# Changes to a minibinder against a bacterial dipeptidyl-peptidase SH3 domain-containing protein

The target was a bacterial dipeptidyl-peptidase SH3 domain-containing protein, possibly a single domain of it. Its site combined exposed strands with neighbouring loops.

Target sequence: MSRPADYSLPTETVGLTGPVRKPAPGTKPLRGDLAHIALAGQYLATQYVVPLCRKIGPNSVQLRLAMREDADIGASLPAGTPVELLDCAGEWAWIACGPEGPSGYVQLGALEPTE

Starting binder, 67 residues: QERYYPEVFYDEKTGELSLKLSPDKPFRLELYYDEKEDVYELRTKEGDDVRVMKIPPELAEYFNFFQ

The predicted pose of the binder on its target:
Amino acid sequence: MSRPADYSLPTETVGLTGPVRKPAPGTKPLRGDLAHIALAGQYLATQYVVPLCRKIGPNSVQLRLAMREDADIGASLPAGTPVELLDCAGEWAWIACGPEGPSGYVQLGALEPTE
Amino acid sequence: QERYYPEVFYDEKTGELSLKLSPDKPFRLELYYDEKEDVYELRTKEGDDVRVMKIPPELAEYFNFFQ
Repeated sequence: MSRPADYSLPTETVGLTGPVRKPAPGTKPLRGDLAHIALAGQYLATQYVVPLCRKIGPNSVQLRLAMREDADIGASLPAGTPVELLDCAGEWAWIACGPEGPSGYVQLGALEPTE
Repeated sequence: QERYYPEVFYDEKTGELSLKLSPDKPFRLELYYDEKEDVYELRTKEGDDVRVMKIPPELAEYFNFFQ
């Protein structure tokens, strides 16, 4: 069982005082439907997720902006890089390097548990 | 994987939006613009209960991710 990342959850209401401009693709862990839990208070999403801790396996990866092998690449991450798993769809994983990004899609099999 | 669902509040006195996050209540949020009254209606659905909150159009910038 993978370890959840350690983020403080608000015990009461959180004001929305964050930026109004939509971030450039792959720069923050924010989709139309889902956002990283630490973005609550900055961005309004329909769901927020507490990520699971993972790391990039033995090969570097490219963060794709969509769940396709030919999608544009927003960034690259070296082998062993600690990352946060936000969502899975089929063999694709949506990951981020923390709440300030970058974020993107990689093959789920490219991720390993942390320890 | 833990997911949290926002309950949205508008405070007419301060003009501020705020969130309360819940892991157990999958709120459905729907946004509509009422042209006659020039307000947004944020509809929050929890099972059979529907709440409608009228939010001034000045706060529309937060809804970019719903449109």

At the start, the binder's first strand paired with the backbone of target Y48 and V50, and its second with target V14 and L16. Its helix and C-terminal tail lay against the target's loops. All structures and binding outcomes here were estimated by computation, and none was measured.

Each trial changed the parent sequence, meaning the best design so far. Residues belong to the binder unless marked as the target's.

1. K20I changed a second-strand lysine that grazed target T13, and F65R a tail phenylalanine resting on target K22, P23, L30 and Y43. The variant underperformed in silico and was dropped. I20 settled against target T13, but R65 kept only target K22, where the like charges may have repelled each other.

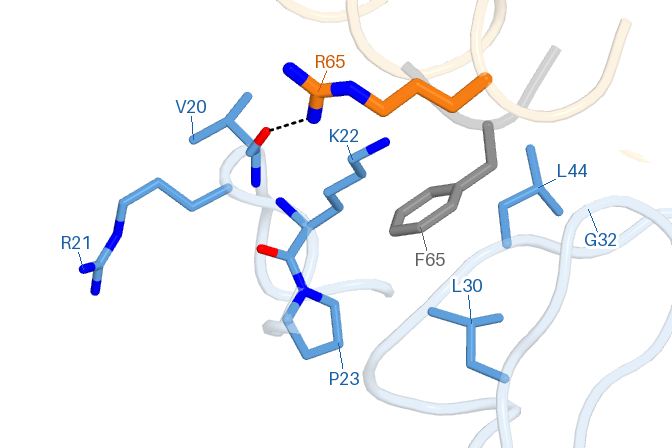
F65R near target K22, P23 and L30, with the old side chain gray, the new one orange and target residues blue. Each close-up shows one of several predicted models, with close polar atoms joined by dashes; the description keeps to bonds found in a majority of the models.

2. E2I, R3V, L29P and F65W came together. E2 paired with target V50, R3 formed a salt bridge with target D87, L29 brushed target A45, and F65 lay around target K22. Predicted affinity hardly moved, so the parent sequence stayed. The salt bridge disappeared, but I2 kept the backbone pairing and W65 most of the aromatic packing, which may have sufficed.

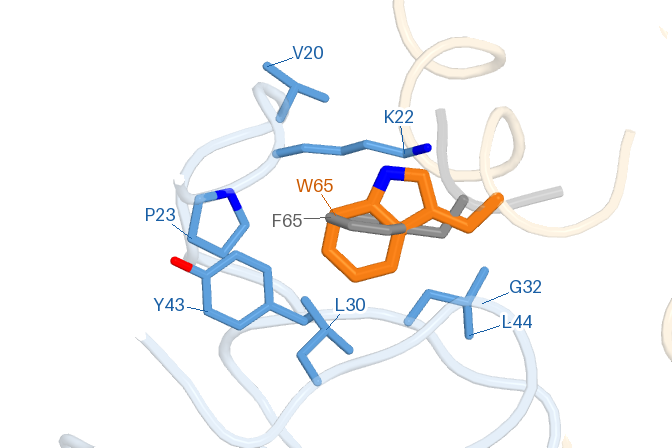
F65W beside target K22, P23 and Y43.

3. E2R, S18R, M53Q and E61S were tried next. E2 paired with target V50, S18 skimmed target T13 to L16, M53 had no lasting contact, and E61 just reached target V20. Predicted affinity increased, and all four changes were carried forward. R18 hydrogen-bonded to target T13, S61 leaned on target V20, and L19 gained target A40 and L44. Closer packing may have helped, but no single change could be credited.

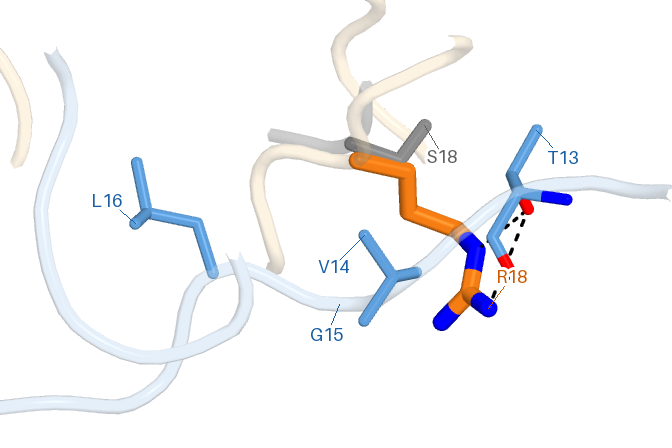
S18R alongside target T13, V14 and G15.

4. This trial combined Q1Y, E16N, R18T and L19E. Q1 bonded to the target backbone around L86, E16 touched target T17, R18 bonded to target T13, and L19 sat among target V14, A40, L44 and Y48. The variant was predicted to bind worse and was set aside. E19 found hydrogen bonds to target G41 and Y48, but these perhaps failed to repay the cost of placing a charge in hydrophobic surroundings.

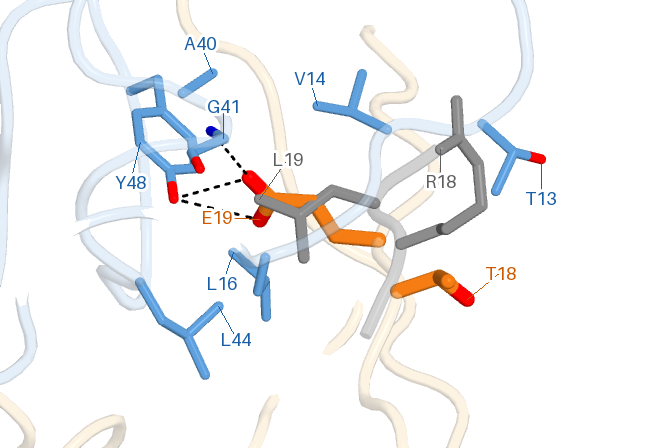
L19E and R18T with target T13, G41, L44 and Y48.

5. L19H replaced the same leucine, while Y62N replaced a helix tyrosine lying on target L16, G18 and V20. Predicted affinity decreased sharply, and the parent sequence stood. No reliable bound arrangement emerged, so contacts could not explain the loss or assign it to either change.

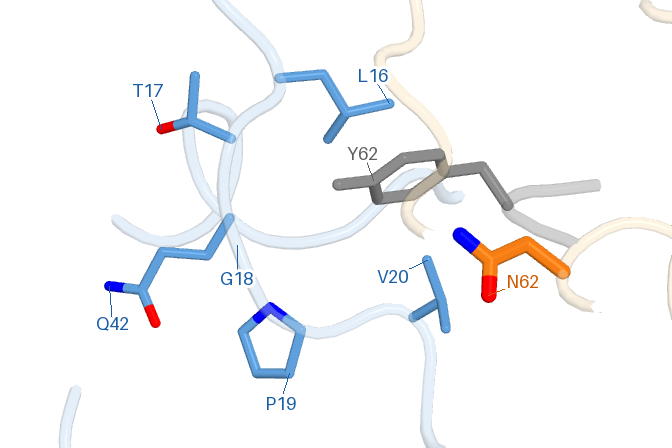
Y62N laid onto the parent's pose near target L16, G18 and V20.

6. E16D and R18A shortened second-strand side chains that touched target T17 and target T13 to G15, respectively. The pair was predicted to be tolerated, but was not adopted. D16 bonded to the backbone of target G18, while A18 lost the bonds to target T13. Those bonds were apparently dispensable or compensated.

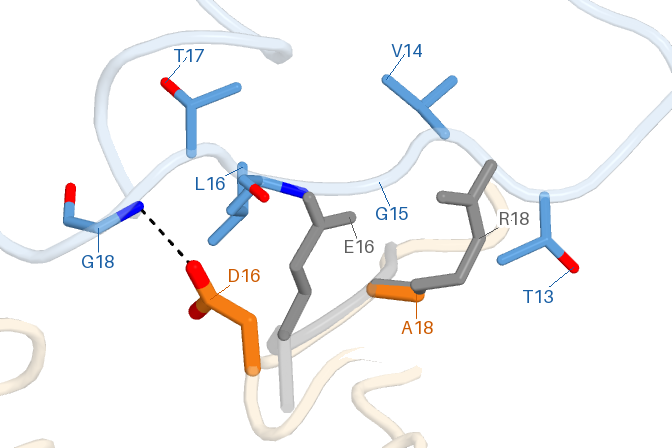
R18A and E16D along target T13 to G18.

7. Y5T replaced a first-strand tyrosine on target Q47, and S61Y a helix serine on target V20. The variant matched the parent sequence in silico without displacing it. T5 largely withdrew from the target and Y61 still met target V20, suggesting that neither previous side chain was essential.

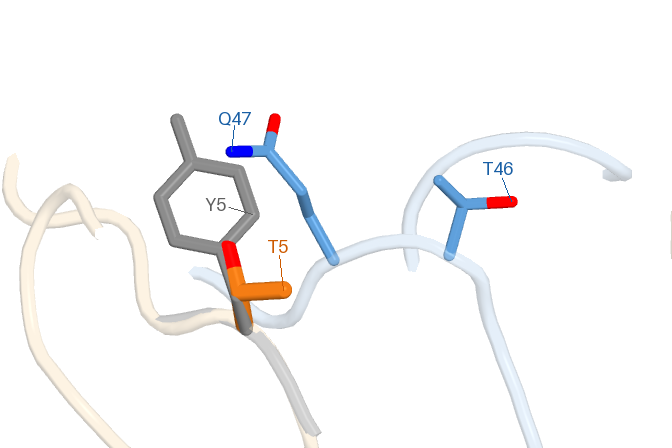
Y5T next to target T46 and Q47.

8. Y62N removed the ring lying on target L16, G18 and V20, and N64M changed a tail residue with no stable contact. The variant outperformed the parent sequence in silico and took its place. N62 retained target V20, while M64 reached target V20, R21, K22 and Y43. The flexible, hydrophobic methionine plausibly supplied a new anchor. Since Y62N also appeared in trial 5, suspicion for that loss shifted toward L19H.

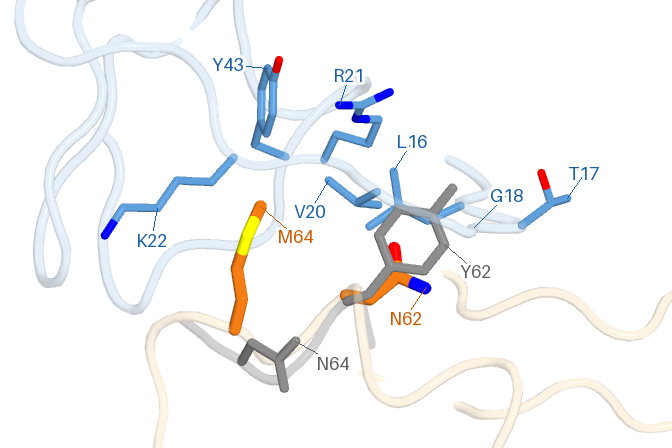
Y62N and N64M with target V20, R21, K22 and Y43.

9. The changes were L19A, L29F, S61Y and F66L. L19 contacted target L16, L44 and Y48, L29 was off the interface, S61 bonded to target V20, and F66 covered target L44 to T46. The set was predicted to be severely damaging and was discarded. L66 kept its neighbours and Y61 lost a hydrogen bond, while A19 no longer reached target L44 or Y48. With S61Y tolerated earlier, the gap left by alanine seemed the likeliest cause.

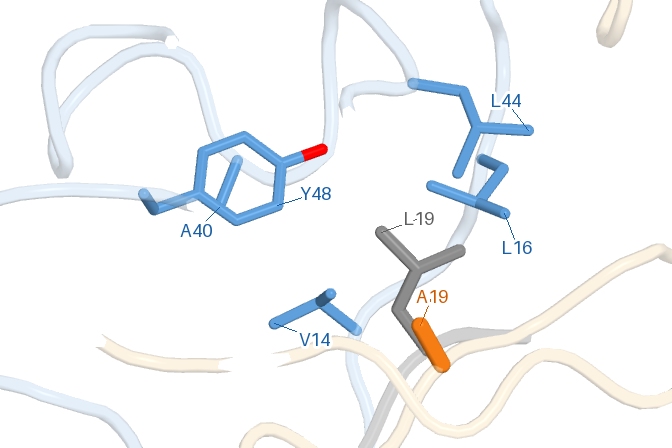
L19A facing target L16, L44 and Y48.

10. L59Y changed a helix leucine touching target T17, and F66Y added a hydroxyl to the ring on target L44, A45 and T46. The pair was predicted to be advantageous and entered the parent sequence. Neither tyrosine made firm contact, but the tail rearranged. F65 now covered target L44 to T46, M64 lay against target L30, G32, Y43 and L44, and both N62 and M64 paired with the backbone of target L44. The benefit was therefore probably indirect.

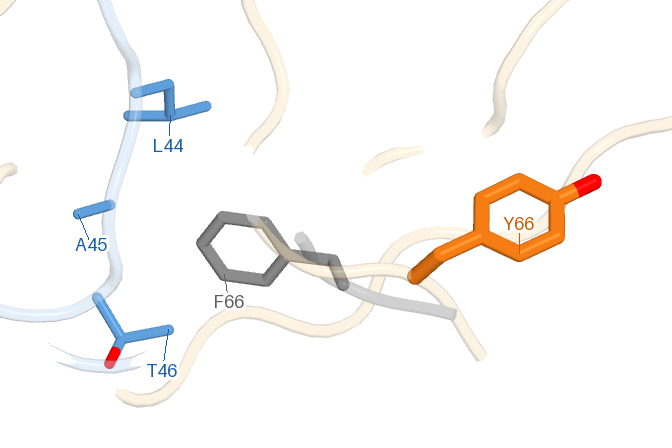
F66Y near target L44, A45 and T46.

11. L19H altered the leucine on target A40, L44 and Y48, and M64V the methionine on target L30, G32, Y43 and L44. Predicted to bind far worse, the variant was dropped. It could not be placed on the target with confidence. A second such result with H19 suggested that a polar ring suited this patch poorly, although V64 may have contributed.

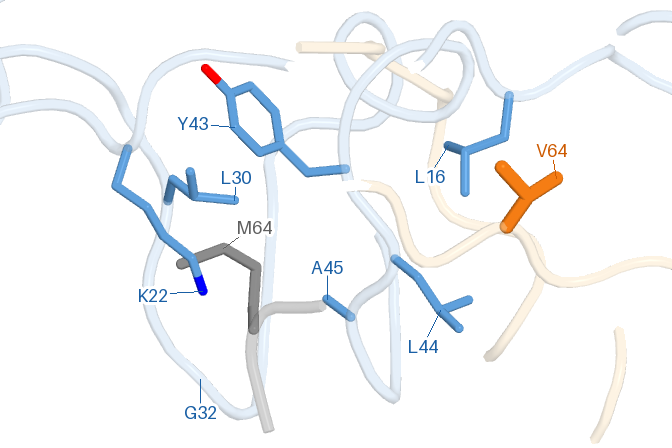
M64V laid onto the parent's pose near target L30, Y43 and L44.

12. P6K, R18S, K45Y and F65L were combined. P6 nestled against target L44, T46 and Y48, R18 bonded to target T13, K45 had no regular partner, and F65 covered target L44 to T46. The variant underperformed heavily in silico and was not kept. K6 bonded to the backbone of target A45, L65 shifted to target K22, and Y4 lost target I37 and V50. Disturbance of both the first strand and the tail was a plausible cause.

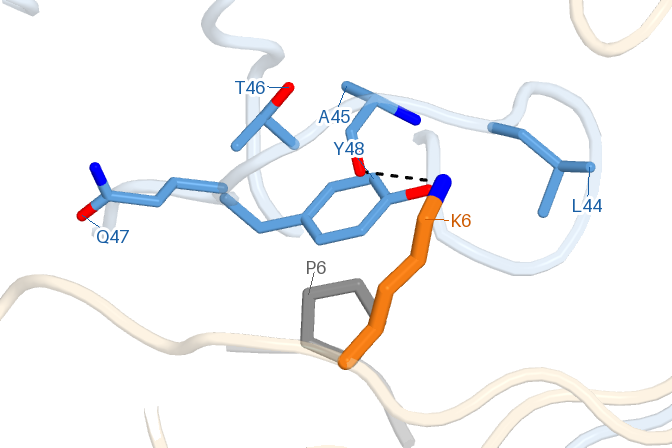
P6K against target L44, A45 and Y48.

13. P6L and L19E changed two residues that both rested on target L44 and Y48. A large decrease in predicted affinity left the parent sequence in place. L6 lost target T46, while E19 bonded to the backbone of target G41 but left target L44 and Y48. As in trial 4, glutamate appeared a poor substitute for leucine, though its effect was not isolated.

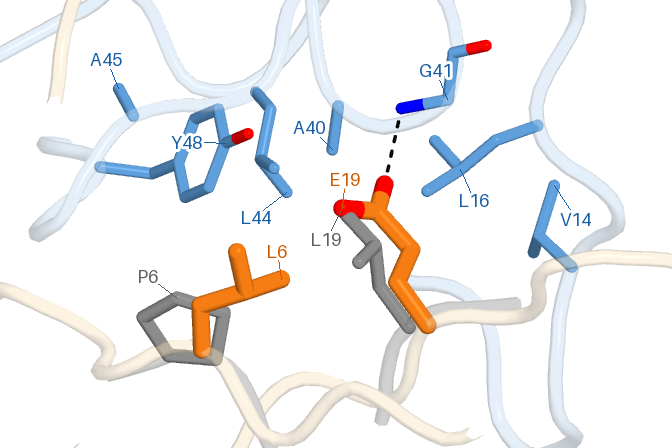
L19E and P6L around target G41, L44 and Y48.

14. This trial introduced P6L, L21Y, Y59W and F65N. P6 and L21 both touched target Y48, Y59 skimmed target L16 and G18, and F65 lay on target L44 to T46. The combination was predicted to be highly damaging and was rejected. Without a trustworthy model of the complex, crowding around target Y48 and lost tail packing remained only guesses.

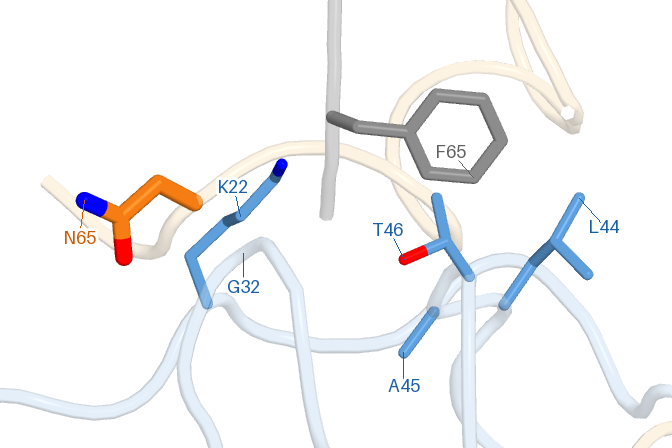
F65N laid onto the parent's pose beside target L44, A45 and T46.

15. N62Y and M64N restored the starting residues at two positions that paired with the backbone of target L44. The reversal was predicted to bind much worse, so N62 and M64 stayed. Y62 returned to target L16, G18 and V20, N64 disengaged, and F65 lost target L44 to T46. The tail's placement thus seemed to depend on one or both positions.

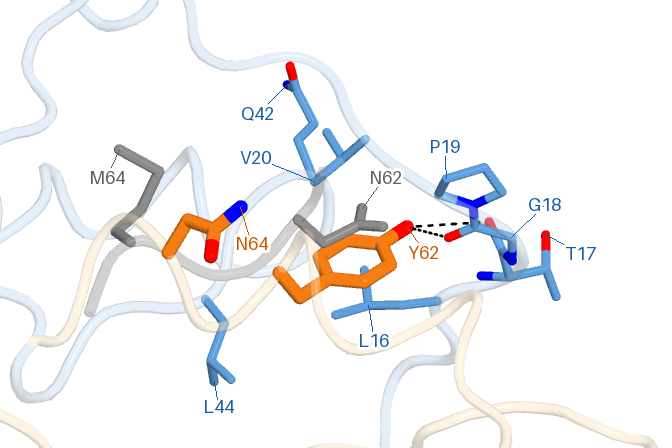
N62Y and M64N with target L16, G18, V20 and L44.

16. R18S and S61E restored starting residues at positions hydrogen-bonded to target T13 and V20, respectively. Predicted affinity was essentially unchanged, and the parent sequence was retained. S18 made only glancing contact, while E61 touched target V20 and bonded to the backbone of target K22. Together with trial 6, this suggested that the arginine's contacts added little.

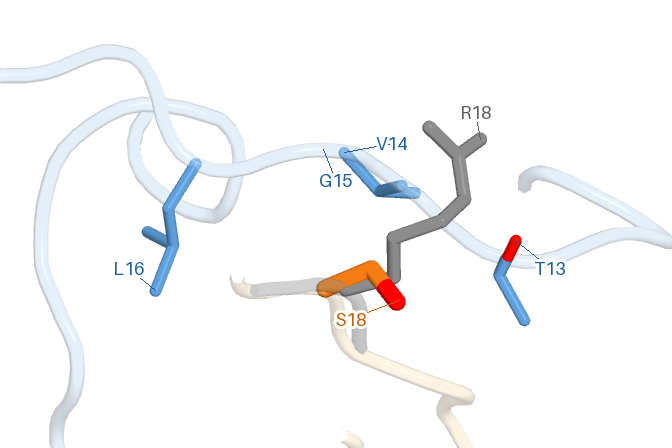
R18S beside target T13 to L16.

17. N62K replaced the asparagine bonded to the target backbone at T17, Q42 and L44, and F65L the ring on target L44 to T46. The variant underperformed in silico and was set aside. K62 lay on target L16 and V20, L65 moved to target K22 and L30, and V8 and L19 both lost target L44. Looser packing around that target leucine probably contributed.

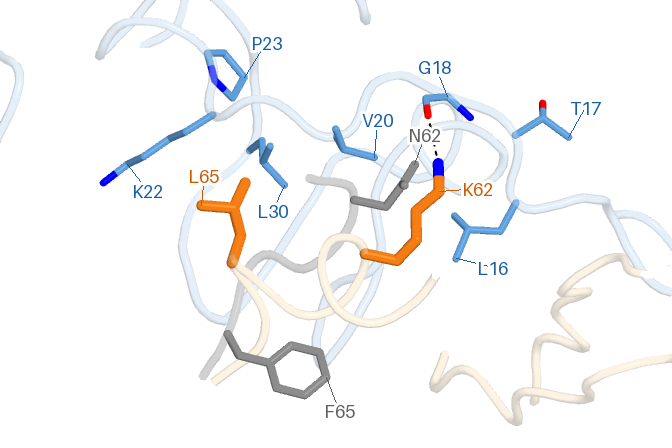
N62K and F65L near target L16, V20, K22 and L30.

18. R2E, R18S, Y59K and N62Y were made together. R2 paired with target V50, R18 bonded to target T13, Y59 grazed target L16 and G18, and N62 bonded to target T17, Q42 and L44. Predicted affinity decreased steeply, and none was kept. E2 preserved the pairing, but Y62 moved onto target L16, G18 and P19, and L19 lost target A40, L44 and Y48. Given trials 15 and 17, replacing the compact asparagine was the leading suspect.

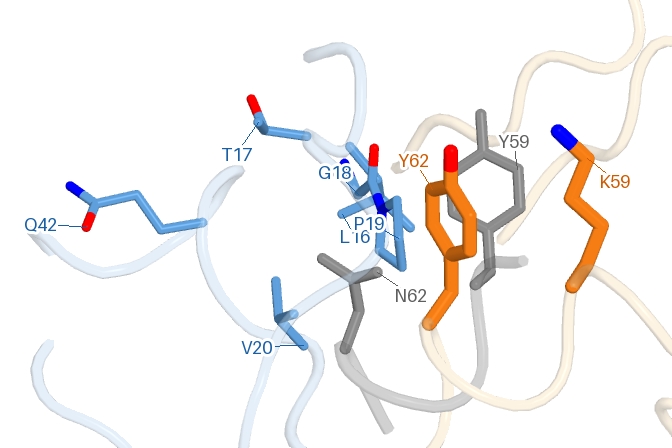
N62Y and Y59K by target L16, G18 and P19.

The best design was the parent sequence from trial 10, carrying E2R, S18R, M53Q, L59Y, E61S, Y62N, N64M and F66Y. It was predicted to bind far better than the start, with a confidently modelled interface.

Final sequence: QRRYYPEVFYDEKTGELRLKLSPDKPFRLELYYDEKEDVYELRTKEGDDVRVQKIPPEYASNFMFYQ

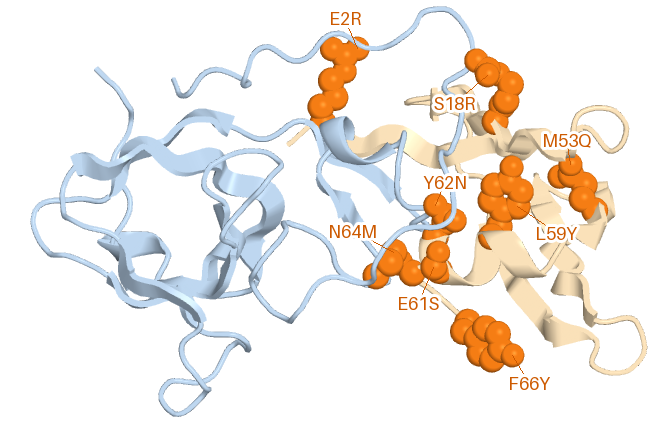
The final complex, with the target pale blue, the binder pale orange and side chains that differ from the start as orange spheres.

The predictions favored a binder that paired its strands with the target backbone at V14, L16, Y48 and V50, and set nonpolar side chains around target L44 and Y48. Leucine at 19 and proline at 6 served that patch. In the helix and tail, they favored a compact, hydrogen-bonding asparagine at 62, a long hydrophobic methionine at 64 and an aromatic ring at 65. Positions 5, 18 and 61 appeared more permissive.

The changes to avoid, on these predictions, were charged, polar or very small residues at 19, lysine or leucine at 6, larger residues at 62, shorter ones at 64 and loss of the ring at 65. Because every trial combined changes, each of these preferences remained an inference.